The target is a bacterial YbaK/aminoacyl-tRNA synthetase-associated domain-containing protein.

Target sequence: MVYPTVIEMLEQSGAAFHIHDHVPVTTMDEATAKVPHLTHDLIKTVVFRIRHADWILAAVKGGDRIHYKKLAAALAVKRTDLRSIAPDQVESGLGFEVGGVGPFPVRSDIRIVFDEALRHAGTVFCGSGKNTQTVEIKMADLMALSGGRVYPITKPGR

Starting minibinder sequence: MKKELEEVMEKLEDLVIELSDDDDGDVDDDHIFFLRKYVQKILNGEPLTKEEYEKLRKMFGPNYEKVKEFIQYAEYIVNKAKKNQ

Folding the sequences together gives this model.
Amino acid sequence: MVYPTVIEMLEQSGAAFHIHDHVPVTTMDEATAKVPHLTHDLIKTVVFRIRHADWILAAVKGGDRIHYKKLAAALAVKRTDLRSIAPDQVESGLGFEVGGVGPFPVRSDIRIVFDEALRHAGTVFCGSGKNTQTVEIKMADLMALSGGRVYPITKPGR
Amino acid sequence: MKKELEEVMEKLEDLVIELSDDDDGDVDDDHIFFLRKYVQKILNGEPLTKEEYEKLRKMFGPNYEKVKEFIQYAEYIVNKAKKNQ
Repeated sequence: MVYPTVIEMLEQSGAAFHIHDHVPVTTMDEATAKVPHLTHDLIKTVVFRIRHADWILAAVKGGDRIHYKKLAAALAVKRTDLRSIAPDQVESGLGFEVGGVGPFPVRSDIRIVFDEALRHAGTVFCGSGKNTQTVEIKMADLMALSGGRVYPITKPGR
Repeated sequence: MKKELEEVMEKLEDLVIELSDDDDGDVDDDHIFFLRKYVQKILNGEPLTKEEYEKLRKMFGPNYEKVKEFIQYAEYIVNKAKKNQ
């Protein structure tokens, strides 16, 4: 149950934000189908783990694909040490609901990485910890709040 | 049994690396998410439905045969474990 911690972080940051209530969604395709009005500038946060080490929250534009080799390079680890995380491990390991992951350092063993394409984004939508609630916030404020580092971590366009 | 399940999980990671690092493929983070979800369902002893197989086919396209072969391997290991109970 990370949602209260996420809300506390947002409130303590002093940033302007808005919480949008919606039906449960767990994938970007489902979000596009069920809540299309919230998918403009939606960011996707994917959970990885470095083998026997920190959790990684990698945030990218919702239409982009993560380049796992670039992400490993940004983290200075071997590609084989970087693992994406199964749904049950996201909830049991971090307390985010599947579909509700956002780039919030709710624990000290979490590292946040943002894709370079987000550096100059304006207002974005991201997970809140719950898959029924989406955070609207300026990207600059989200980056400042999270303390995440910025690297090019996406594949070339399709 | 325990060693066989560990081998299934290591082979899954090899497959995930192959699929995610294929620049020619159209594999997405959501595709990997569903692959892991369905493999967990199989490891829990529940077979995939026709609809779930069709979803994997659509998601993985030209990579579907690799995914299907792994799914069948995982089902075989689980069924073997059930017979040895």

All structures and outcomes here are computed, with binding judged by a score of the modelled interface and never measured.

The first mutant makes two replacements in binder helix 1, I17V and S20T. I17 rests against target R79, while S20 touches target Y68 and hydrogen-bonds to R79 and, through the backbone, K155. Predicted binding is essentially unchanged, so the starting design remains the incumbent. Threonine keeps the hydroxyl and serine's contacts; the shorter valine only grazes R79.

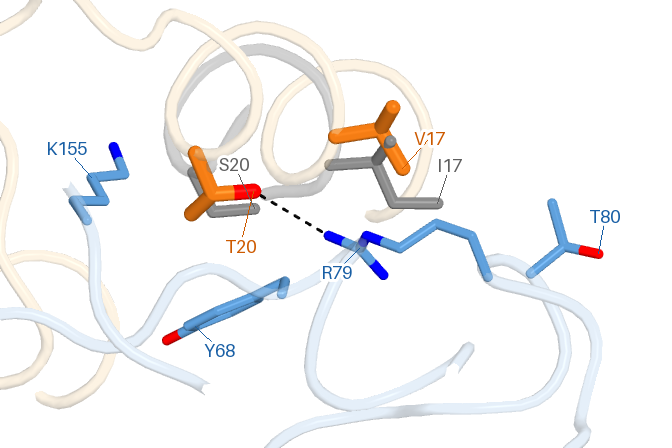
S20T and I17V beside target Y68, R79, T80 and K155, with old side chains gray, new ones orange and target residues blue. Each close-up shows one of several predicted models, with close polar atoms joined by dashes; the text goes by what most predictions agree on, which may be fewer bonds.

I17V is next paired with D21Y, replacing a helix 1 aspartate that touches target K69 and forms a salt bridge with R79. The mutant is inferior by the score. Its placement is uncertain, but tyrosine cannot supply the negative charge that complemented these basic residues.

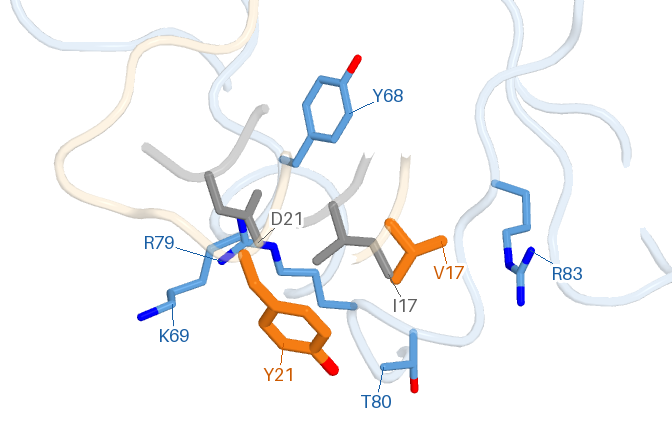
D21Y and I17V near target Y68, K69, R79 and R83.

D22A in the binder's loop and K37E in helix 2 alter residues that only brush target K155 and P87, respectively. Predicted affinity is much lower. No reliable binding geometry emerges, and the faint original contacts do not explain the loss.

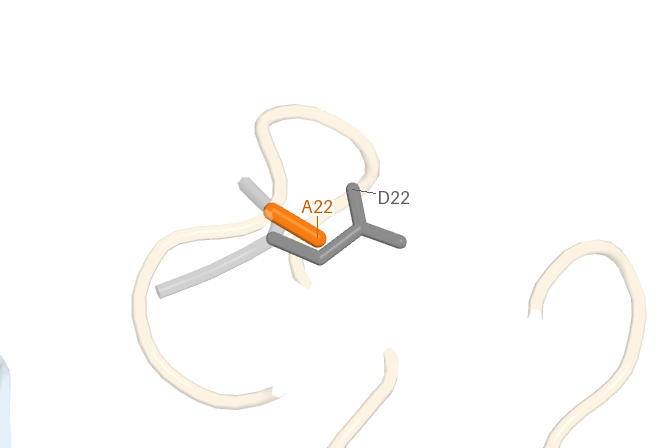
D22A, with no target residue near enough to draw.

R36Q changes a helix 2 arginine that lies along target S84, I85 and A86 and hydrogen-bonds to S84. It comes with M59L, at a helix 3 position lacking steady target contact. The modelled interface improves, and this mutant becomes the incumbent. Q36 keeps one hydrogen bond to S84 and touches A86, while L59 stays disengaged. Binder E10 gains a salt bridge to target R51, and I17 now reaches target T80. A smaller, neutral residue may let the binder settle better on this basic surface, though neither replacement is tested alone.

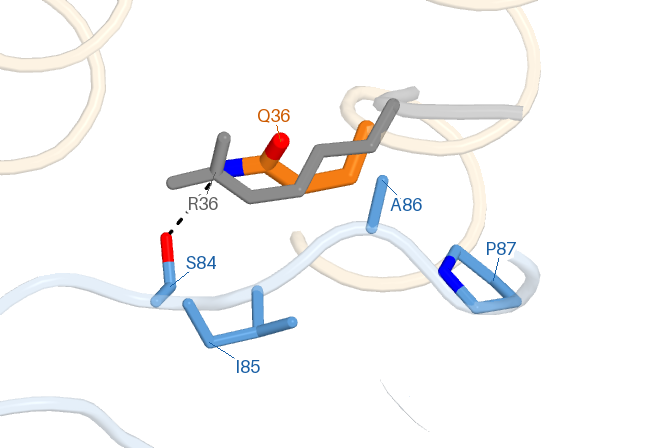
R36Q alongside target S84, I85, A86 and P87.

On this background, I17V shortens the side chain touching target R79 and T80, and D23E lengthens a loop residue hydrogen-bonded to target H67. The predicted effect is negative. E23 keeps that bond, but V17 loses T80 and binder Q36 loses its bond to target S84, which may together account for the decline.

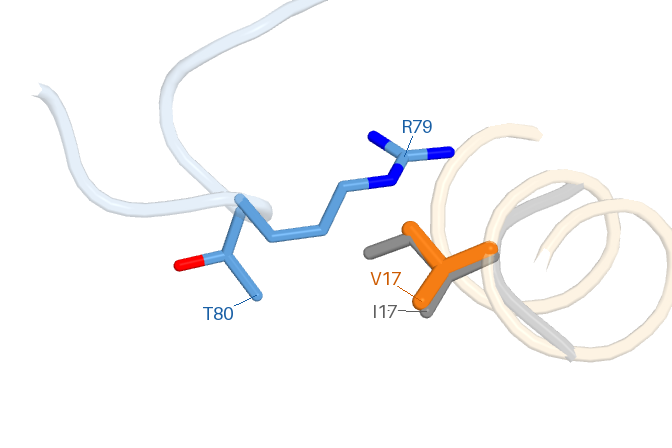
I17V next to target R79 and T80.

D29M and F34W both lie in helix 2. D29 forms a salt bridge with target K44, contacts V46, and hydrogen-bonds to Y68 and the backbone of I66; F34 leans on target T27. The pair is predicted to impair binding severely, and the model cannot place it reliably. Methionine lacks the carboxylate for that polar network, and tryptophan's bulk may add strain.

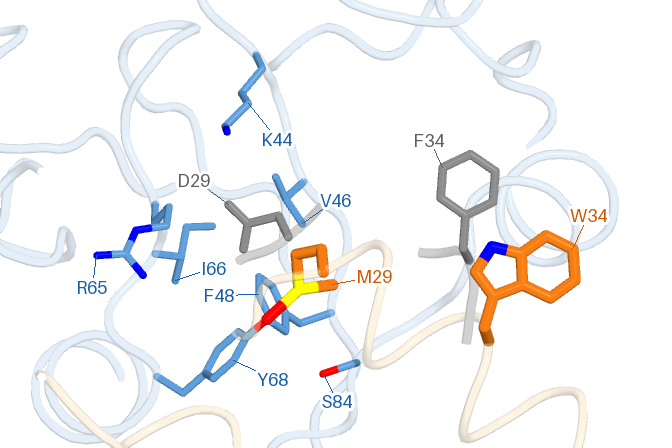
D29M and F34W with target residues including K44, V46, I66 and Y68.

G25Y and V27Y put two aromatic rings in the loop, where G25 makes a backbone hydrogen bond to target R65 and V27 skims target R65 and K155. The modelled interface deteriorates. Neither tyrosine packs appreciably, and hydrogen bonds to target R65, H67 and S84 disappear, apparently outweighing a new salt bridge from binder D26 to R65.

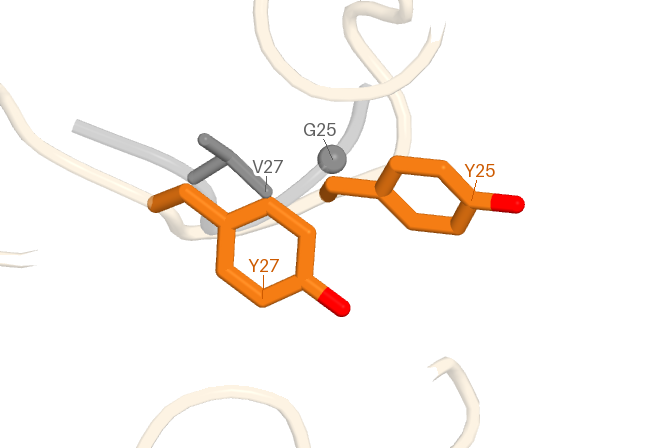
V27Y and G25Y, with no target residue within drawing range.

I17V now accompanies F34H, changing the residues that meet target R79 and T80, and target T27, respectively. Predicted affinity is higher, and both replacements pass into the incumbent. V17 keeps both partners, whereas H34 has no lasting contact. Binder E13 and D14 take over from E10 in forming salt bridges with target R83, and D21 gains one with target K69. The benefit may come from this rearranged charge pairing, but cannot be assigned to either replacement.

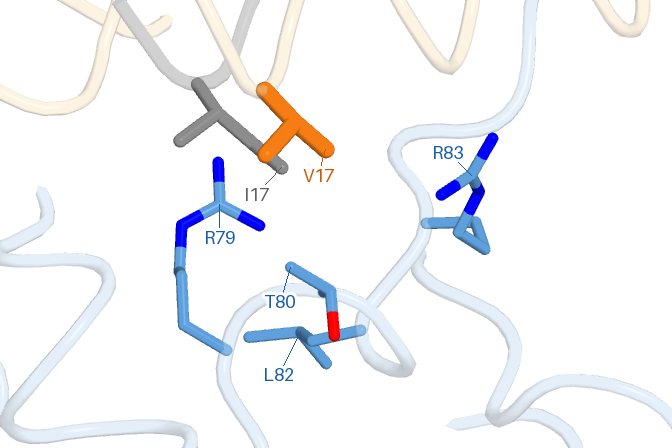
I17V among target R79, T80, L82 and R83.

D21Q neutralizes the aspartate paired with target K69, while I32S shrinks a helix 2 residue resting on target Y68. This mutant is far inferior by the score. Q21 hardly reaches the target, S32 hydrogen-bonds to target S84 instead, and binder F33 loses target V98. One new hydrogen bond seems a poor exchange for a salt bridge and hydrophobic packing.

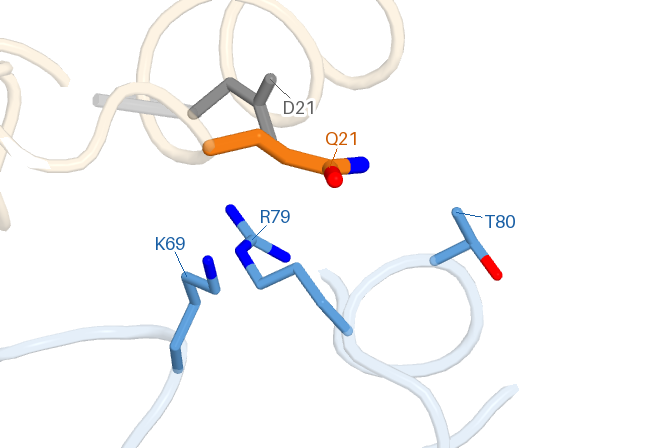
D21Q near target K69, R79 and T80.

In helix 2, D29K reverses the charge facing target K44, and F33S removes a ring nestled against target T27, P87 and V98. The predicted effect is strongly negative. With no trustworthy pose to inspect, charge repulsion and lost nonpolar contact are both plausible causes.

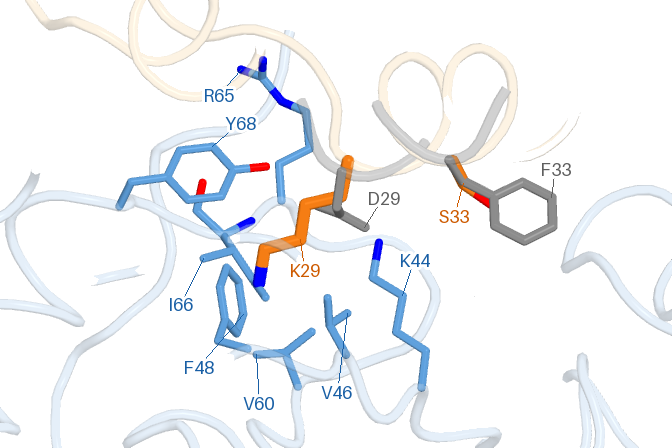
D29K and F33S laid onto the earlier design's pose, near target K44, V46, I66 and Y68.

D23N removes the loop charge that lies against target H67 and pairs with K69, while Q36E adds a charge against target A86 and P87. Predicted affinity is far lower, and the binding mode is unresolved. Asparagine cannot keep the salt bridge, and glutamate probably pays to shed water beside nonpolar residues.

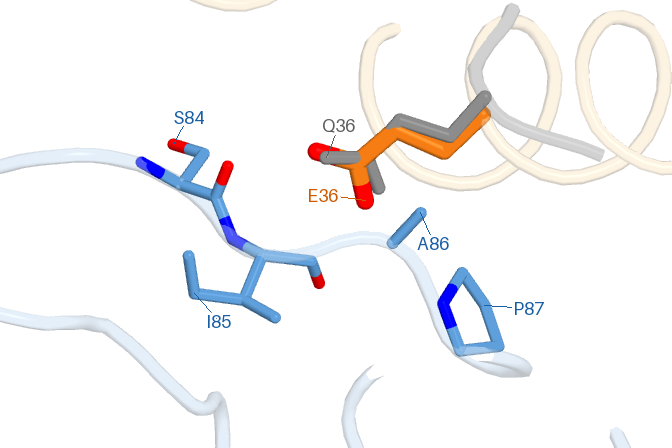
Q36E superimposed on the earlier design's pose, beside target S84, I85, A86 and P87.

V17Y enlarges the side chain against target R79 and T80, and D26W replaces a loop aspartate at the edge of target R65 and R158. The modelled interface deteriorates sharply. Y17 extends to target R83, which loses its salt bridge with binder E13, and W26 finds no stable partner. The tyrosine may disturb charge pairing, while the loop gives up an acid near two arginines.

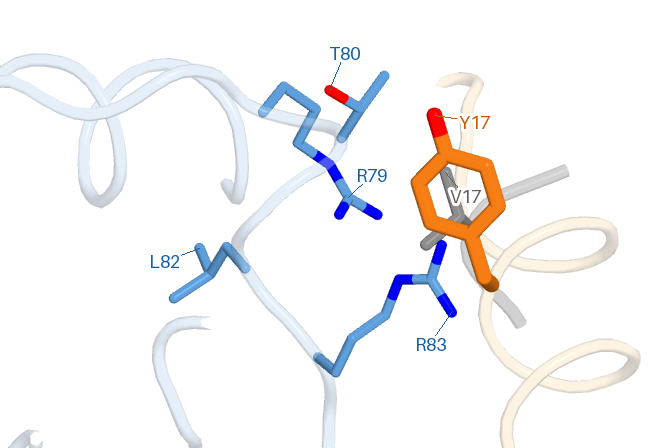
V17Y with target R79, T80, L82 and R83.

M9R changes a helix 1 residue touching target Q89, and D29H replaces the aspartate bonded to target K44, I66 and Y68. Together they are predicted to impair binding. R9 gains a salt bridge to target D88, but H29 retains only the contact with target V46. The lost polar network likely outweighs the new ion pair.

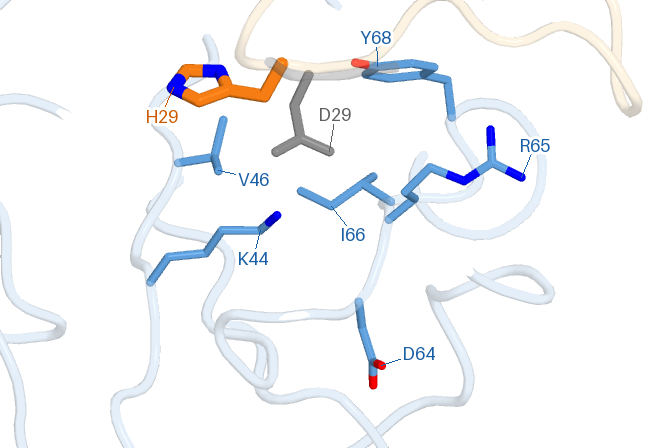
D29H amid target K44, V46, I66 and Y68.

S20T revisits the serine contacting target Y68 and R79, this time with K37M, at a helix 2 lysine that has no steady partner. The mutant is far superior by the score and becomes the incumbent. T20 preserves serine's contacts, M37 settles against target P87 and V98, and binder Q40 engages target A86 and the backbone of D88. Fuller coverage of the nonpolar patch is a likely explanation, although K37M is not tested alone.

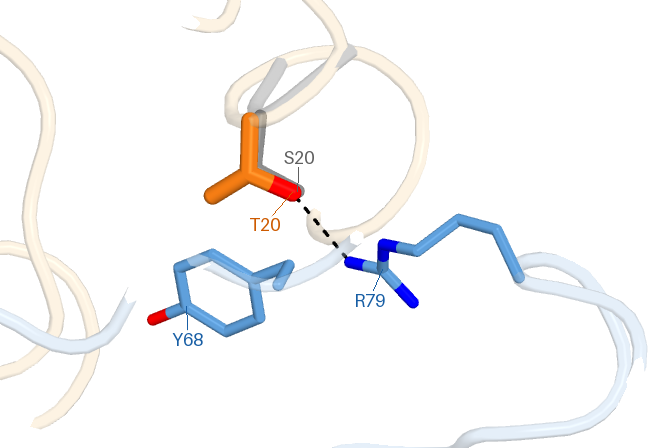
S20T beside target Y68 and R79.

M9R is then combined with D23E; M9 meets target Q89, and D23 contacts target H67 and K69. Predicted binding holds about level, and the incumbent stays. R9 adds a salt bridge to target D88, while E23 keeps its packing but loses the bridge to K69, so gains and losses may cancel.

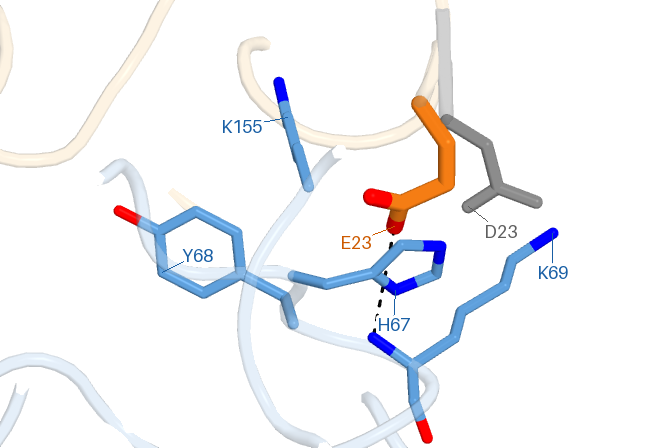
D23E near target H67, Y68, K69 and K155.

G25E replaces the loop glycine, now backbone-bonded to target K155, and Q36Y enlarges the residue on target A86 and P87. The predicted effect is large and negative. The backbone bond switches to target R65, and Y36 spreads across target S84 to P87, while contacts with target Q89 and H67 and a bond to K69 vanish. Added bulk or reduced loop flexibility may shift the binder.

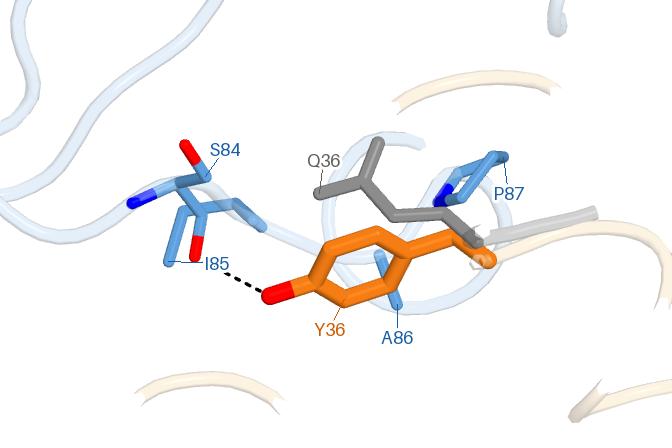
Q36Y along target S84, I85, A86 and P87.

The best design overall carries I17V, S20T, F34H, R36Q, K37M and M59L. It is far superior to the start by the score, and its interface is predicted with confidence.

Final sequence: MKKELEEVMEKLEDLVVELTDDDDGDVDDDHIFHLQMYVQKILNGEPLTKEEYEKLRKLFGPNYEKVKEFIQYAEYIVNKAKKNQ

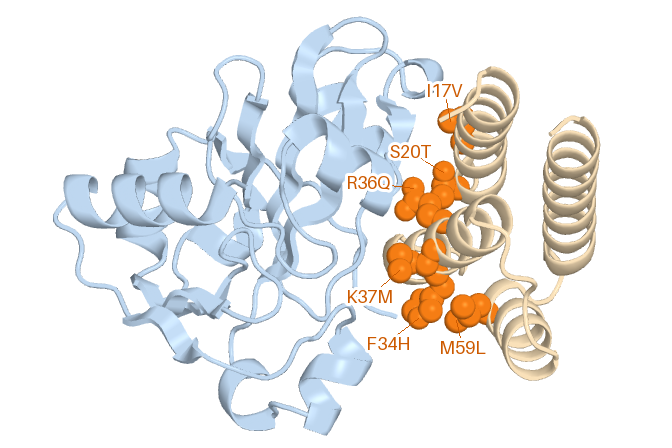
The final complex, with the target pale blue, the binder pale orange and side chains differing from the start as orange spheres.

The predictions favor acidic binder residues facing this target's basic ones: E13 and D14 at target R83, D21 and D23 near target K69, and D29 at target K44. Helix 1 is best served by a modest aliphatic side chain at 17 and a small hydroxyl-bearing one at 20, against target R79 and Y68. In helix 2, the models favor hydrophobic F33 and M37 over target P87 and V98, with neutral glutamines at 36 and 40 beside target A86.

They disfavor removing the charge at binder positions 21, 23 or 29, placing acids at 36 or 37, replacing G25, and adding large aromatics at 17, at 36 or in the loop. Because every mutant carries two replacements, these preferences for single positions remain inferences.